A threonine, the first of three in a row along one strand, marks this site on a molybdopterin oxidoreductase from Chloroflexota, possibly a single domain of the enzyme. The run set a 77-residue minibinder against it. All structures were computed, and every effect on binding reflects a prediction model's judgment of the interface, with nothing measured.

Target sequence: MAAEKKHFVCVVCPIGCEIDVVYDGSEIISMEGNKCEKSEEFVRQELIGPMRILTTTVRIQGSRLPVIPVRTDKSVPKRLFPRMMKQLRRIKLQAPVNMLDVVARDVLHTGANIIATRTMLRE

Starting binder: QSAIEKLAIEAFKKDNPDISINDAYIFVNKIDAKQYEVIFYVRSSGKHYHYNFRRTGKGKYELIEEPSDGDYYSTKN

Predicted structure:
């Protein structure tokens, strides 16, 4: 992988520091122009974005409830949540489903699976 | 009704006084040893409401994030 350069204008303070960053993927190699400690955190968030566990429900048939709670089995970039939800809305499971069953594998090539967080018995 | 469900229902009713609790399915998700989430799925709208809690002691929980509206939510890992 090759290092990349990116220019930021920090919005943390009224000065509006112009920051030049050299980075590789999500790793900062060097930074110039920052004037306060909060500017480094700002840049990291802009390069990586927040990583979160997605939690939601998916449709299920053959059970007492029409939906079952699910989550990602690890943190994924929050920016992907709209696309993940679009995929998950298309799923309709068939009861029974056991807690921790994998509902979808390697969603959006993140390496994360979607797992059930509850058992849903056949009705 | 668990202690965390009662706290989450109180928070949900305060934020959404016009939504009947009887119109919601309630799911408690354990994220890790000290972090729990309660999901409200509102049947009429299909919307999710999430309440995140840190366990601070035996049977004690503290709301740690504001709920977000919409079809998906996040919790810190």
């Amino acid at each position: 992988m090759a290092a990349e350069k990116k220019h930021f204008v920090c919005v943390v303070c009224p000065i509006g520091c112009e920051i030049d960053v050299v980075y590789d993927g999500s790793e900062i190699i060097s930074m110039e122009g920052n004037k306060c400690e909060k500017s480094e955190e700002f840049v990291r968030q802009e390069l990586i974005g927040p990583m979160r566990i997605l939690t939601t429900t998916v449709r299920i048939q053959g059970s007492r409830l029409p939906v079952i709670p699910v989550r990602t089995d690890k943190s994924v970039p929050k920016r992907l949540f709209p696309r993940m939800m679009k995929q998950l809305r298309r799923i309709k499971l068939q009861a029974p489903v056991n807690m921790l069953d994998v509902v979808a594998r390697d969603v959006l090539h993140t390496g994360a699976n979607i797992i059930a967080t509850r058992t849903m018995l056949r009705e | 009704q668990s202690a965390i469900e009662k706290l989450a229902i109180e928070a949900f009713k305060k934020d959404n006084p016009d939504i009947s609790i009887n119109d919601a399915y309630i799911f408690v998700n354990k994220i890790d040893a000290k972090q729990y989430e309660v999901i409200f799925y509102v049947r009429s709208s299909g919307k999710h409401y999430h309440y995140n809690f840190r366990r601070t002691g035996k049977g004690k929980y503290e709301l740690i994030e504001e709920p977000s509206d919409g079809d998906y939510y996040s919790t810190k890992n």

That threonine was the target's Thr55. At the start, the binder's Glu37 and His50 hydrogen bonded to it and Ile39 lay against it, while binder His48 met Thr56 and Thr57. From the binder's first strand, Tyr25 and Phe27 covered a largely nonpolar target patch formed by Leu65, Pro66, Val67 and Pro69, and Asn29 bonded to Thr117. Binder Tyr41, on the second strand, also met Val67, and Tyr72, in a loop, reached the target's Leu54, Phe81, Pro82 and Met85. This was the first working design, and every trial mutated the working design of the moment.

Trial 1 combined Y25F, F27Y, D71W and Y73W, and predicted binding was far weaker. The variant could not be placed reliably on the target. Binder Phe27 had been lying among the target's Thr57, Leu65, Val67, Pro69 and Arg118, where an added hydroxyl might be hard to accommodate. However, Tyr25 also lost its hydroxyl and two bulky tryptophans entered the loop, so the cause was not isolated.

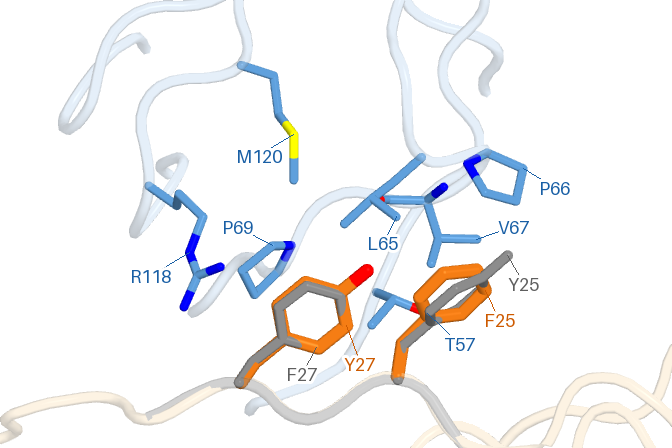
F27Y and Y25F overlaid on the earlier pose near Leu65, Pro66, Val67 and Pro69, with old side chains gray, new ones orange and target residues blue. Throughout, dashed lines are the polar contacts of just the one model drawn; some don't hold up in repeat predictions, and the text doesn't count them.

In trial 2, L7A, N29V and H48N gave a predicted gain and became part of the working design. Val29 gave up the hydrogen bond to the target's Thr117 but nestled against both Thr117 and Thr55, whose methyl groups suit a small nonpolar neighbor. Asn48, on the third strand, offered its amide to both Thr56 and Thr57, where histidine had bonded only to Thr57. The binder repositioned, and the backbone of its Lys30 and Ile31 now bonded to the target's Arg71. Ala7, in the helix, made no contact. Any of the three could have contributed.

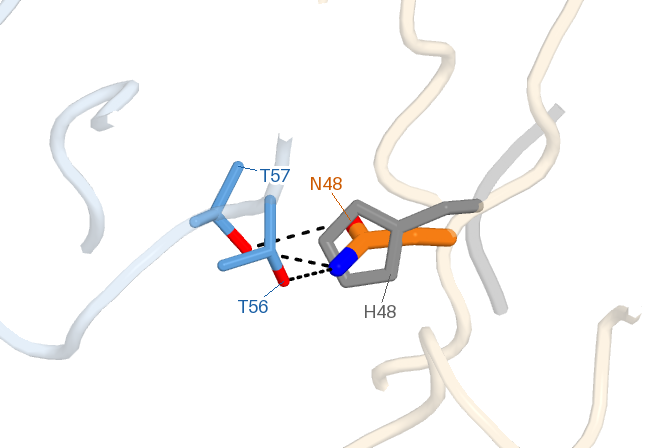
H48N beside the target's Thr56 and Thr57.

Predicted affinity decreased in trial 3, which introduced I26Y, F27L, T75N and K76N. Leu27 still reached the target's Leu65 and Pro69 but lost Thr57, Val67 and Arg118. As the binder moved, the bond from its Lys30 to Arg71 also went. The other mutated positions had little or no contact, which suggested, without proving it, that leucine was too small to replace the ring.

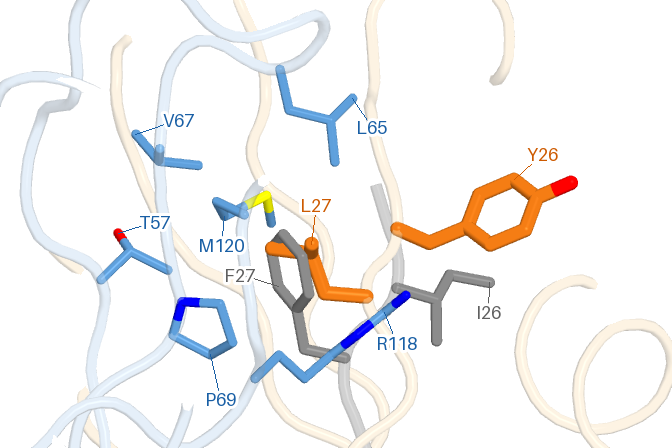
F27L and I26Y, with the target's Thr57, Leu65, Val67, Pro69 and Arg118.

Trial 4 made the single mutation A24Y, which was predicted to be beneficial and was kept. Neither alanine nor tyrosine at this first-strand position held a lasting contact with the target. The binder did settle differently, but the contacts did not explain the gain.

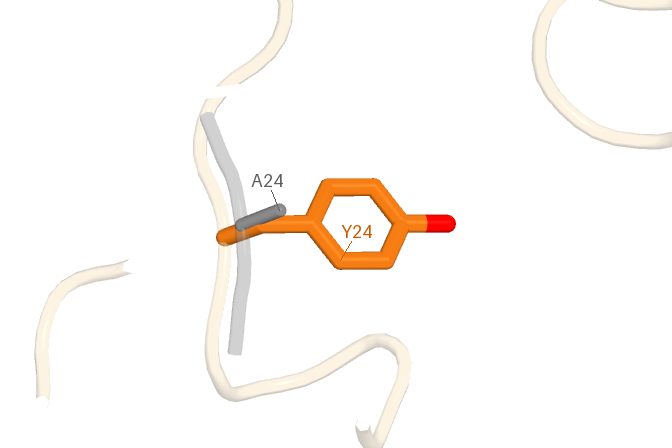
A24Y, with no target residue near enough to draw.

A large predicted loss followed V29T, I39L, N48A and Y72H in trial 5. Ala48 had no way to keep the hydrogen bonds to the target's Thr56 and Thr57, and His72 left Phe81 and Met85, which the tyrosine had covered. In the altered pose, Thr29 moved from Thr117 to Thr55, Leu39 slid from Thr55 toward Thr57, and binder Ile31 lost its backbone bond to Arg71. Polar and nonpolar contacts disappeared together, so blame could not be apportioned.

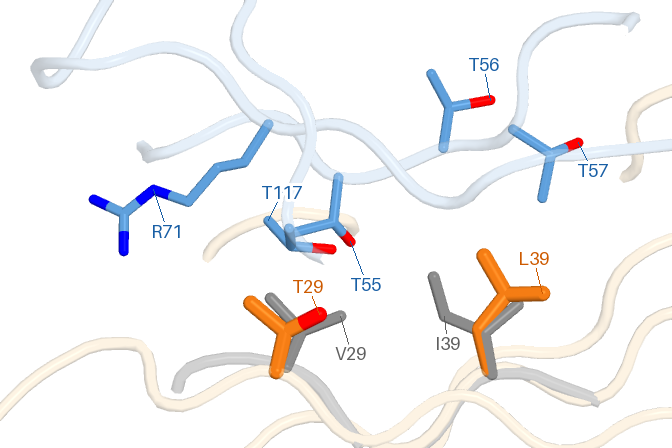
I39L and V29T near the target's Thr55, Thr56, Thr57 and Thr117, with the old binder overlaid on the new pose.

With Y41E alone, in trial 6, predicted binding became much weaker. The tyrosine had rested on the target's Val67, and with glutamate the model found no dependable arrangement for the complex. Replacing a broad ring with a charge beside a nonpolar patch probably both removed packing and imposed a cost for shedding water.

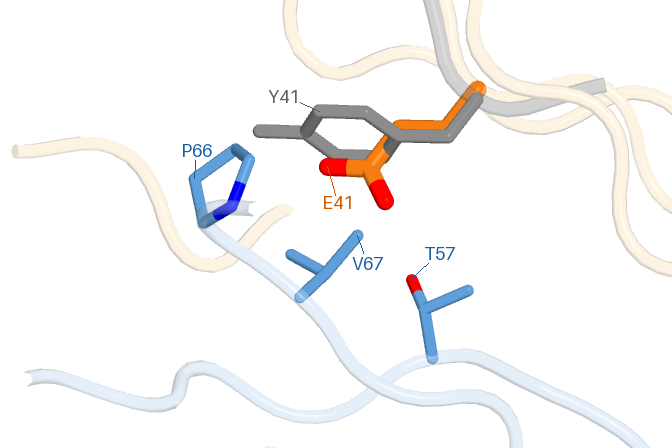
Y41E overlaid on the earlier pose, near the target's Thr57, Pro66 and Val67.

The mutations of trial 7, E37M, H50I and S74Y, were expected to hurt badly. Binder Glu37 and His50 had each hydrogen bonded to the target's Thr55. Methionine kept only the packing, and isoleucine merely grazed it. The backbone bonds to Arg71 vanished too. Tyr74 found new contacts with the target's Arg52, Lys78 and Phe81, including a hydrogen bond to Lys78, but these apparently could not make up for the polar partners lost.

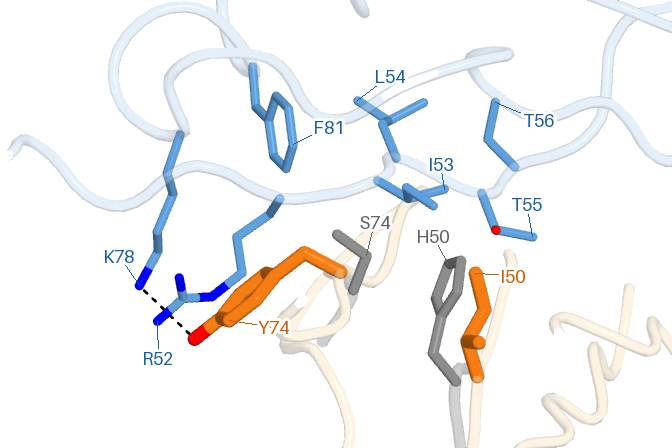
S74Y and H50I among the target's Arg52, Thr55, Thr56, Lys78 and Phe81.

Trial 8 brought K30A, S74V and T75Y, and predicted affinity fell. The binder's loop actually engaged more of the target: Val74 met Arg52, Lys78 and Phe81, while Tyr75 and Tyr73 formed backbone hydrogen bonds with Ile53 and Thr55. Meanwhile position 30 lost its backbone bond to Arg71, binder Ile31 left Ile53, and Ile39 left Thr55 and Thr56. The loop seemed to have gained its hold at the expense of the strands.

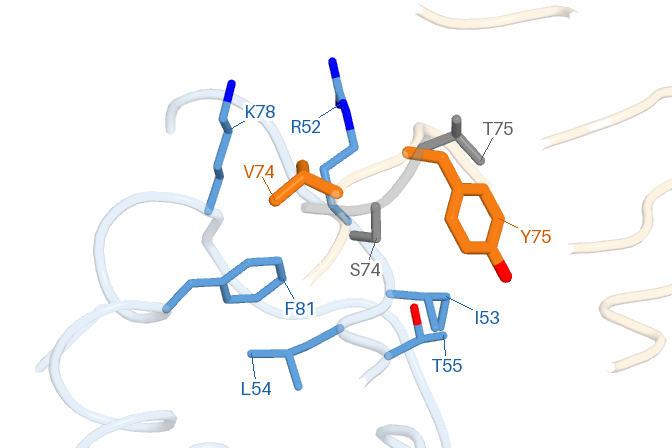
S74V and T75Y near the target's Arg52, Ile53, Thr55, Lys78 and Phe81.

N77Q, in trial 9, was predicted to be neutral and was not kept. The binder's last residue had only brushed the target's Ser75, and the longer amide found no regular partner. An adjustment of the pose brought binder Val29 against Arg71, to no evident benefit.

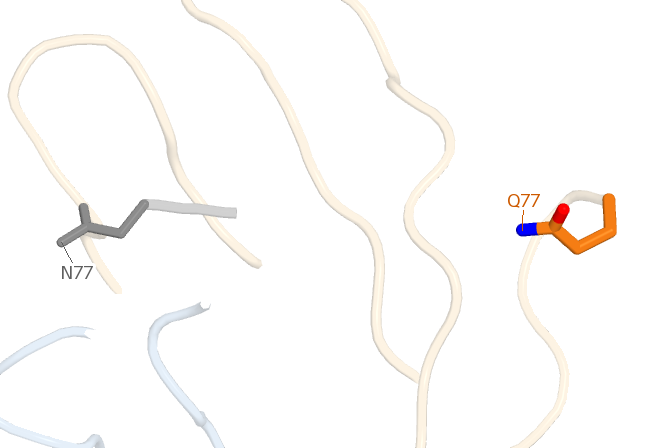
N77Q with the old binder overlaid on the new pose, and no target residue close enough to show.

Trial 10 tested V29I, which left predicted binding about the same. Valine had touched the target's Thr117, while isoleucine, in a shifted pose, also reached Thr55, Pro69 and Arg71. There was evidently room for the extra carbon, but wider contact did not bring a better result, and valine stayed.

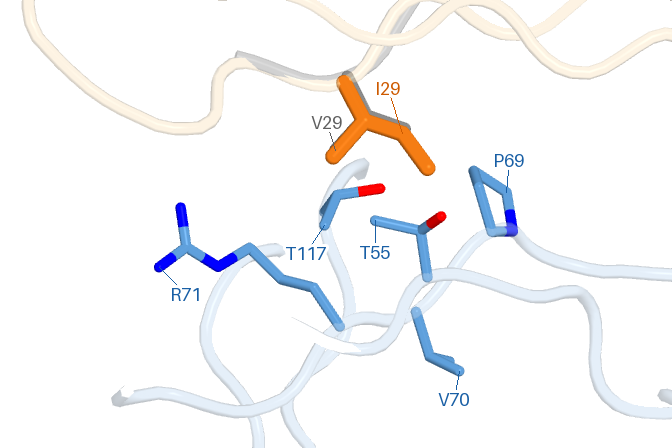
V29I among the target's Thr55, Pro69, Arg71 and Thr117.

For F27Y, Y41M and N48D in trial 11, the predicted loss was large. No trustworthy complex emerged. The mutations had added a hydroxyl to the ring lying on the target's nonpolar patch, removed the ring over Val67, and replaced the amide serving Thr56 and Thr57 with a charged group that cannot donate a hydrogen bond. Both variants carrying Tyr27 had fared very poorly, though neither tested it alone.

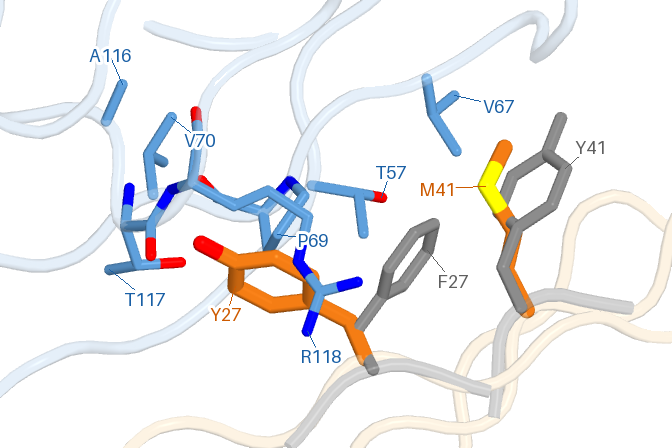
F27Y and Y41M overlaid on the earlier pose, near the target's Thr57, Val67, Pro69 and Arg118.

In trial 12, N16Q, E37D, S68G and G70E made predicted binding stronger, and all four were carried forward. Asp37 preserved the hydrogen bond and packing with the target's Thr55 on a shorter side chain. Binder Ile39 extended its contact to Thr57, while His50 lost its bond to Thr55. Among the loop mutations, Gln16 and Gly68 made no lasting contact and Glu70 only skimmed the target's Arg52. A closer fit along the threonines was one plausible reading, but no mutation could be credited separately.

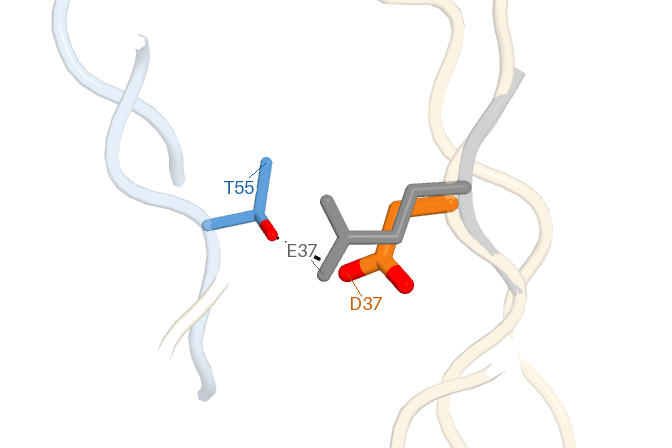
E37D next to the target's Thr55.

Trial 13 combined Y25F, E70L, S74L and N77H with little change in predicted affinity, and the working design stood. Phe25 lay on the target's Leu65 and Pro66 just as tyrosine had, suggesting that the hydroxyl was dispensable and that Y25F was an unlikely culprit in trial 1. In the loop, Leu70 dropped the faint contact with Arg52, Leu74 picked up the target's Pro82, and His77 stayed clear.

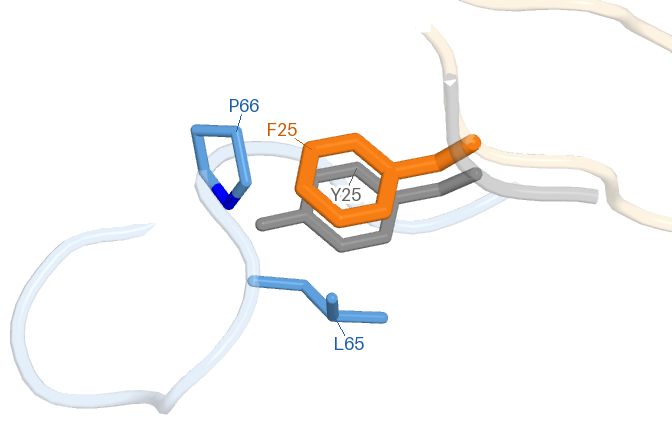
Y25F against the target's Leu65 and Pro66.

V29A, I31L, I39T and D71N were predicted to be deleterious in trial 14. Ala29 still touched the target's Thr117, Leu31 kept both Ile53 and the backbone bond to Arg71, and Asn71 lost only a marginal contact with Arg52. The clearest change was at binder position 39, where isoleucine had spanned all three threonines and the smaller, more polar Thr39 scarcely reached Thr57. That lost packing was a likely cause, and it was not offset when His50 regained hydrogen bonds to Thr55 in the new pose.

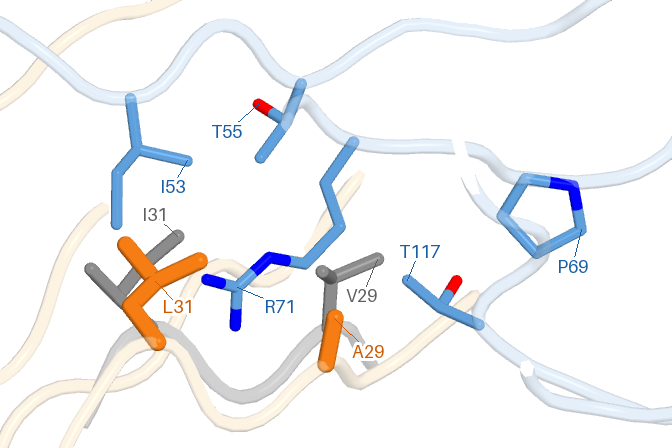
I31L and V29A near the target's Ile53, Thr55, Arg71 and Thr117.

Trial 15, with D32R, R43K and N77Q, produced no clear predicted gain or loss and was set aside. Arg32 made only glancing contact with the target's Ile53 and Ser75, and the other two positions remained out of contact. The binder shifted so that its Ile31 touched Thr55 and gave up the backbone bond to Arg71, so that bond did not appear indispensable.

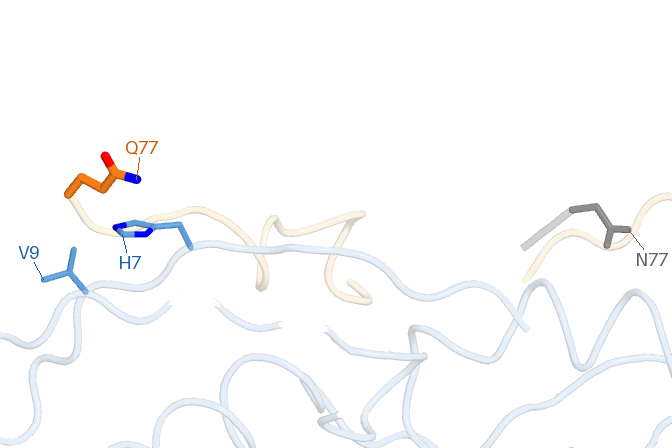
N77Q with the old binder overlaid on the new pose, and the target's His7 and Val9 drawn.

Predicted affinity dropped sharply with F27Q, Y41E, D71Q and N77S in trial 16. The model could not settle on a binding mode. Both Phe27 and Tyr41, the latter by then lying on the target's Pro66 as well as Val67, had been replaced by polar side chains, while the loop positions had little contact to lose. Since Y41E had been very damaging by itself, the cost of F27Q could not be read separately.

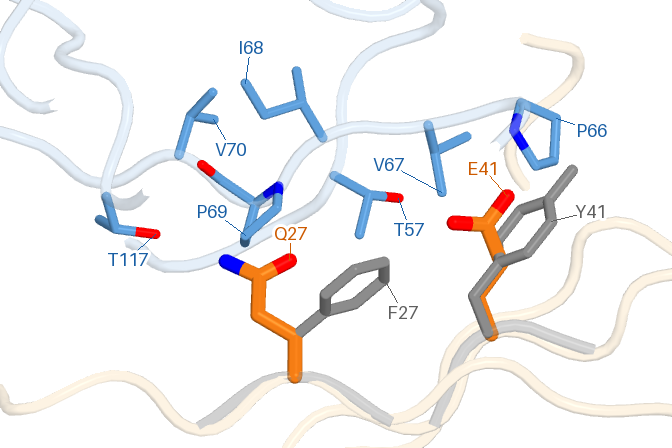
F27Q and Y41E overlaid on the earlier pose, near the target's Thr57, Pro66, Val67 and Pro69.

Trial 17 introduced D37A, N48H, E70S and S74D, which together were expected to hurt. Ala37 touched the target's Thr55 but could not hydrogen bond to it, and His48 bonded to Thr57 while losing Thr56. Ser70 still grazed Arg52, and Asp74 lost a slight contact with Ile53. Binder Val29 and Tyr73 gained packing with Thr55 and Pro82, but the thinner hydrogen bonding along the threonines probably mattered more.

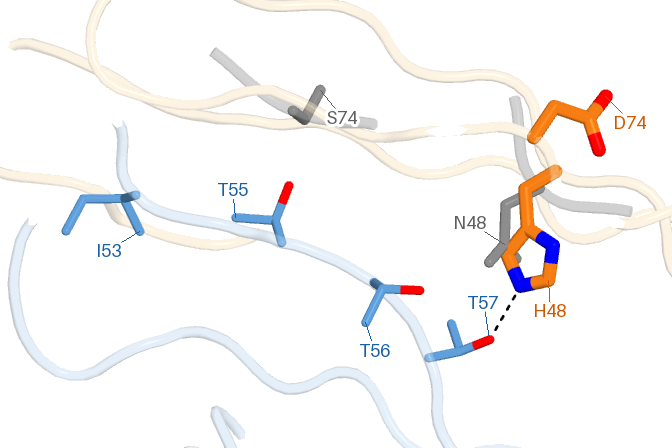
N48H and S74D with the target's Ile53, Thr55, Thr56 and Thr57.

In trial 18, Y41Q on its own caused a large predicted loss. With the ring gone from the target's Pro66 and Val67, no convincing complex formed in the model. Because a neutral amide fared as poorly as glutamate had, charge alone could not explain the earlier result. The missing ring was the common factor, as it also was in the variant containing Y41M.

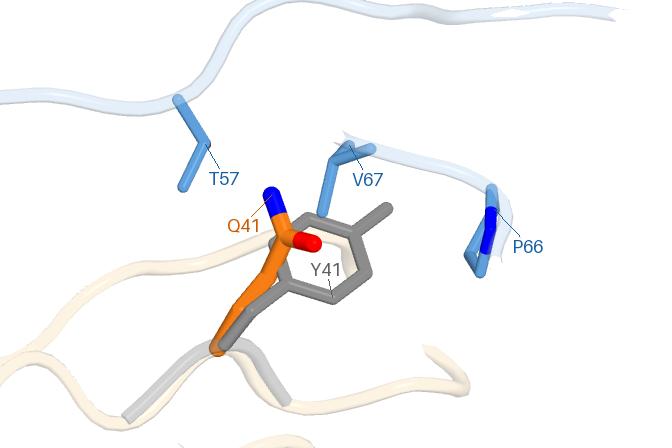
Y41Q overlaid on the earlier pose, beside the target's Thr57, Pro66 and Val67.

The best design was therefore the one from trial 12, carrying L7A, N16Q, A24Y, N29V, E37D, H48N, S68G and G70E. Its predicted binding was far stronger than that of the starting binder, and its interface was modelled with confidence.

Final binder: QSAIEKAAIEAFKKDQPDISINDYYIFVVKIDAKQYDVIFYVRSSGKNYHYNFRRTGKGKYELIEEPGDEDYYSTKN

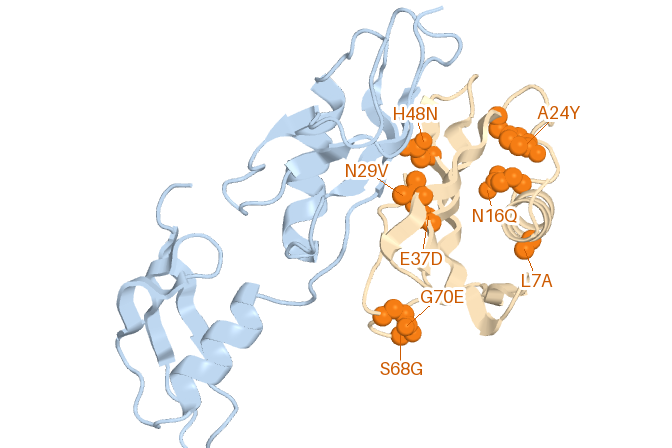
The final complex, with the target pale blue, the binder pale orange and side chains that differ from the start as orange spheres.

Overall, the predictions favored a binder whose strands laid aromatic rings over the target's patch of Leu65, Pro66, Val67 and Pro69. Tyrosine at binder position 41 had the firmest support, from two single mutations. Phenylalanine was preferred at 27, although its replacements always came with other changes, and either tyrosine or phenylalanine served at 25. Along the target's Thr55 to Thr57, the favored arrangement mixed hydrogen bonding with packing: a carboxylate at 37 for Thr55, asparagine at 48 for Thr56 and Thr57, and isoleucine at 39 across all three. Valine or isoleucine suited position 29 beside Thr117, with Ile31 against Ile53 and the backbone of residues 30 and 31 bonded to Arg71. Tyrosine at 24 was also favored, for reasons the contacts did not reveal.

The predictions argued against polar or smaller replacements for the rings at 27 and 41, against side chains unable to hydrogen bond at 37 and 48, and against shrinking Ile39. The binder's terminal loop, which in the final design met the target's Met85 through Thr75, tolerated several mutations, but extra contacts there brought no predicted gain, and the variants that made them while loosening the strands' hold fared worse.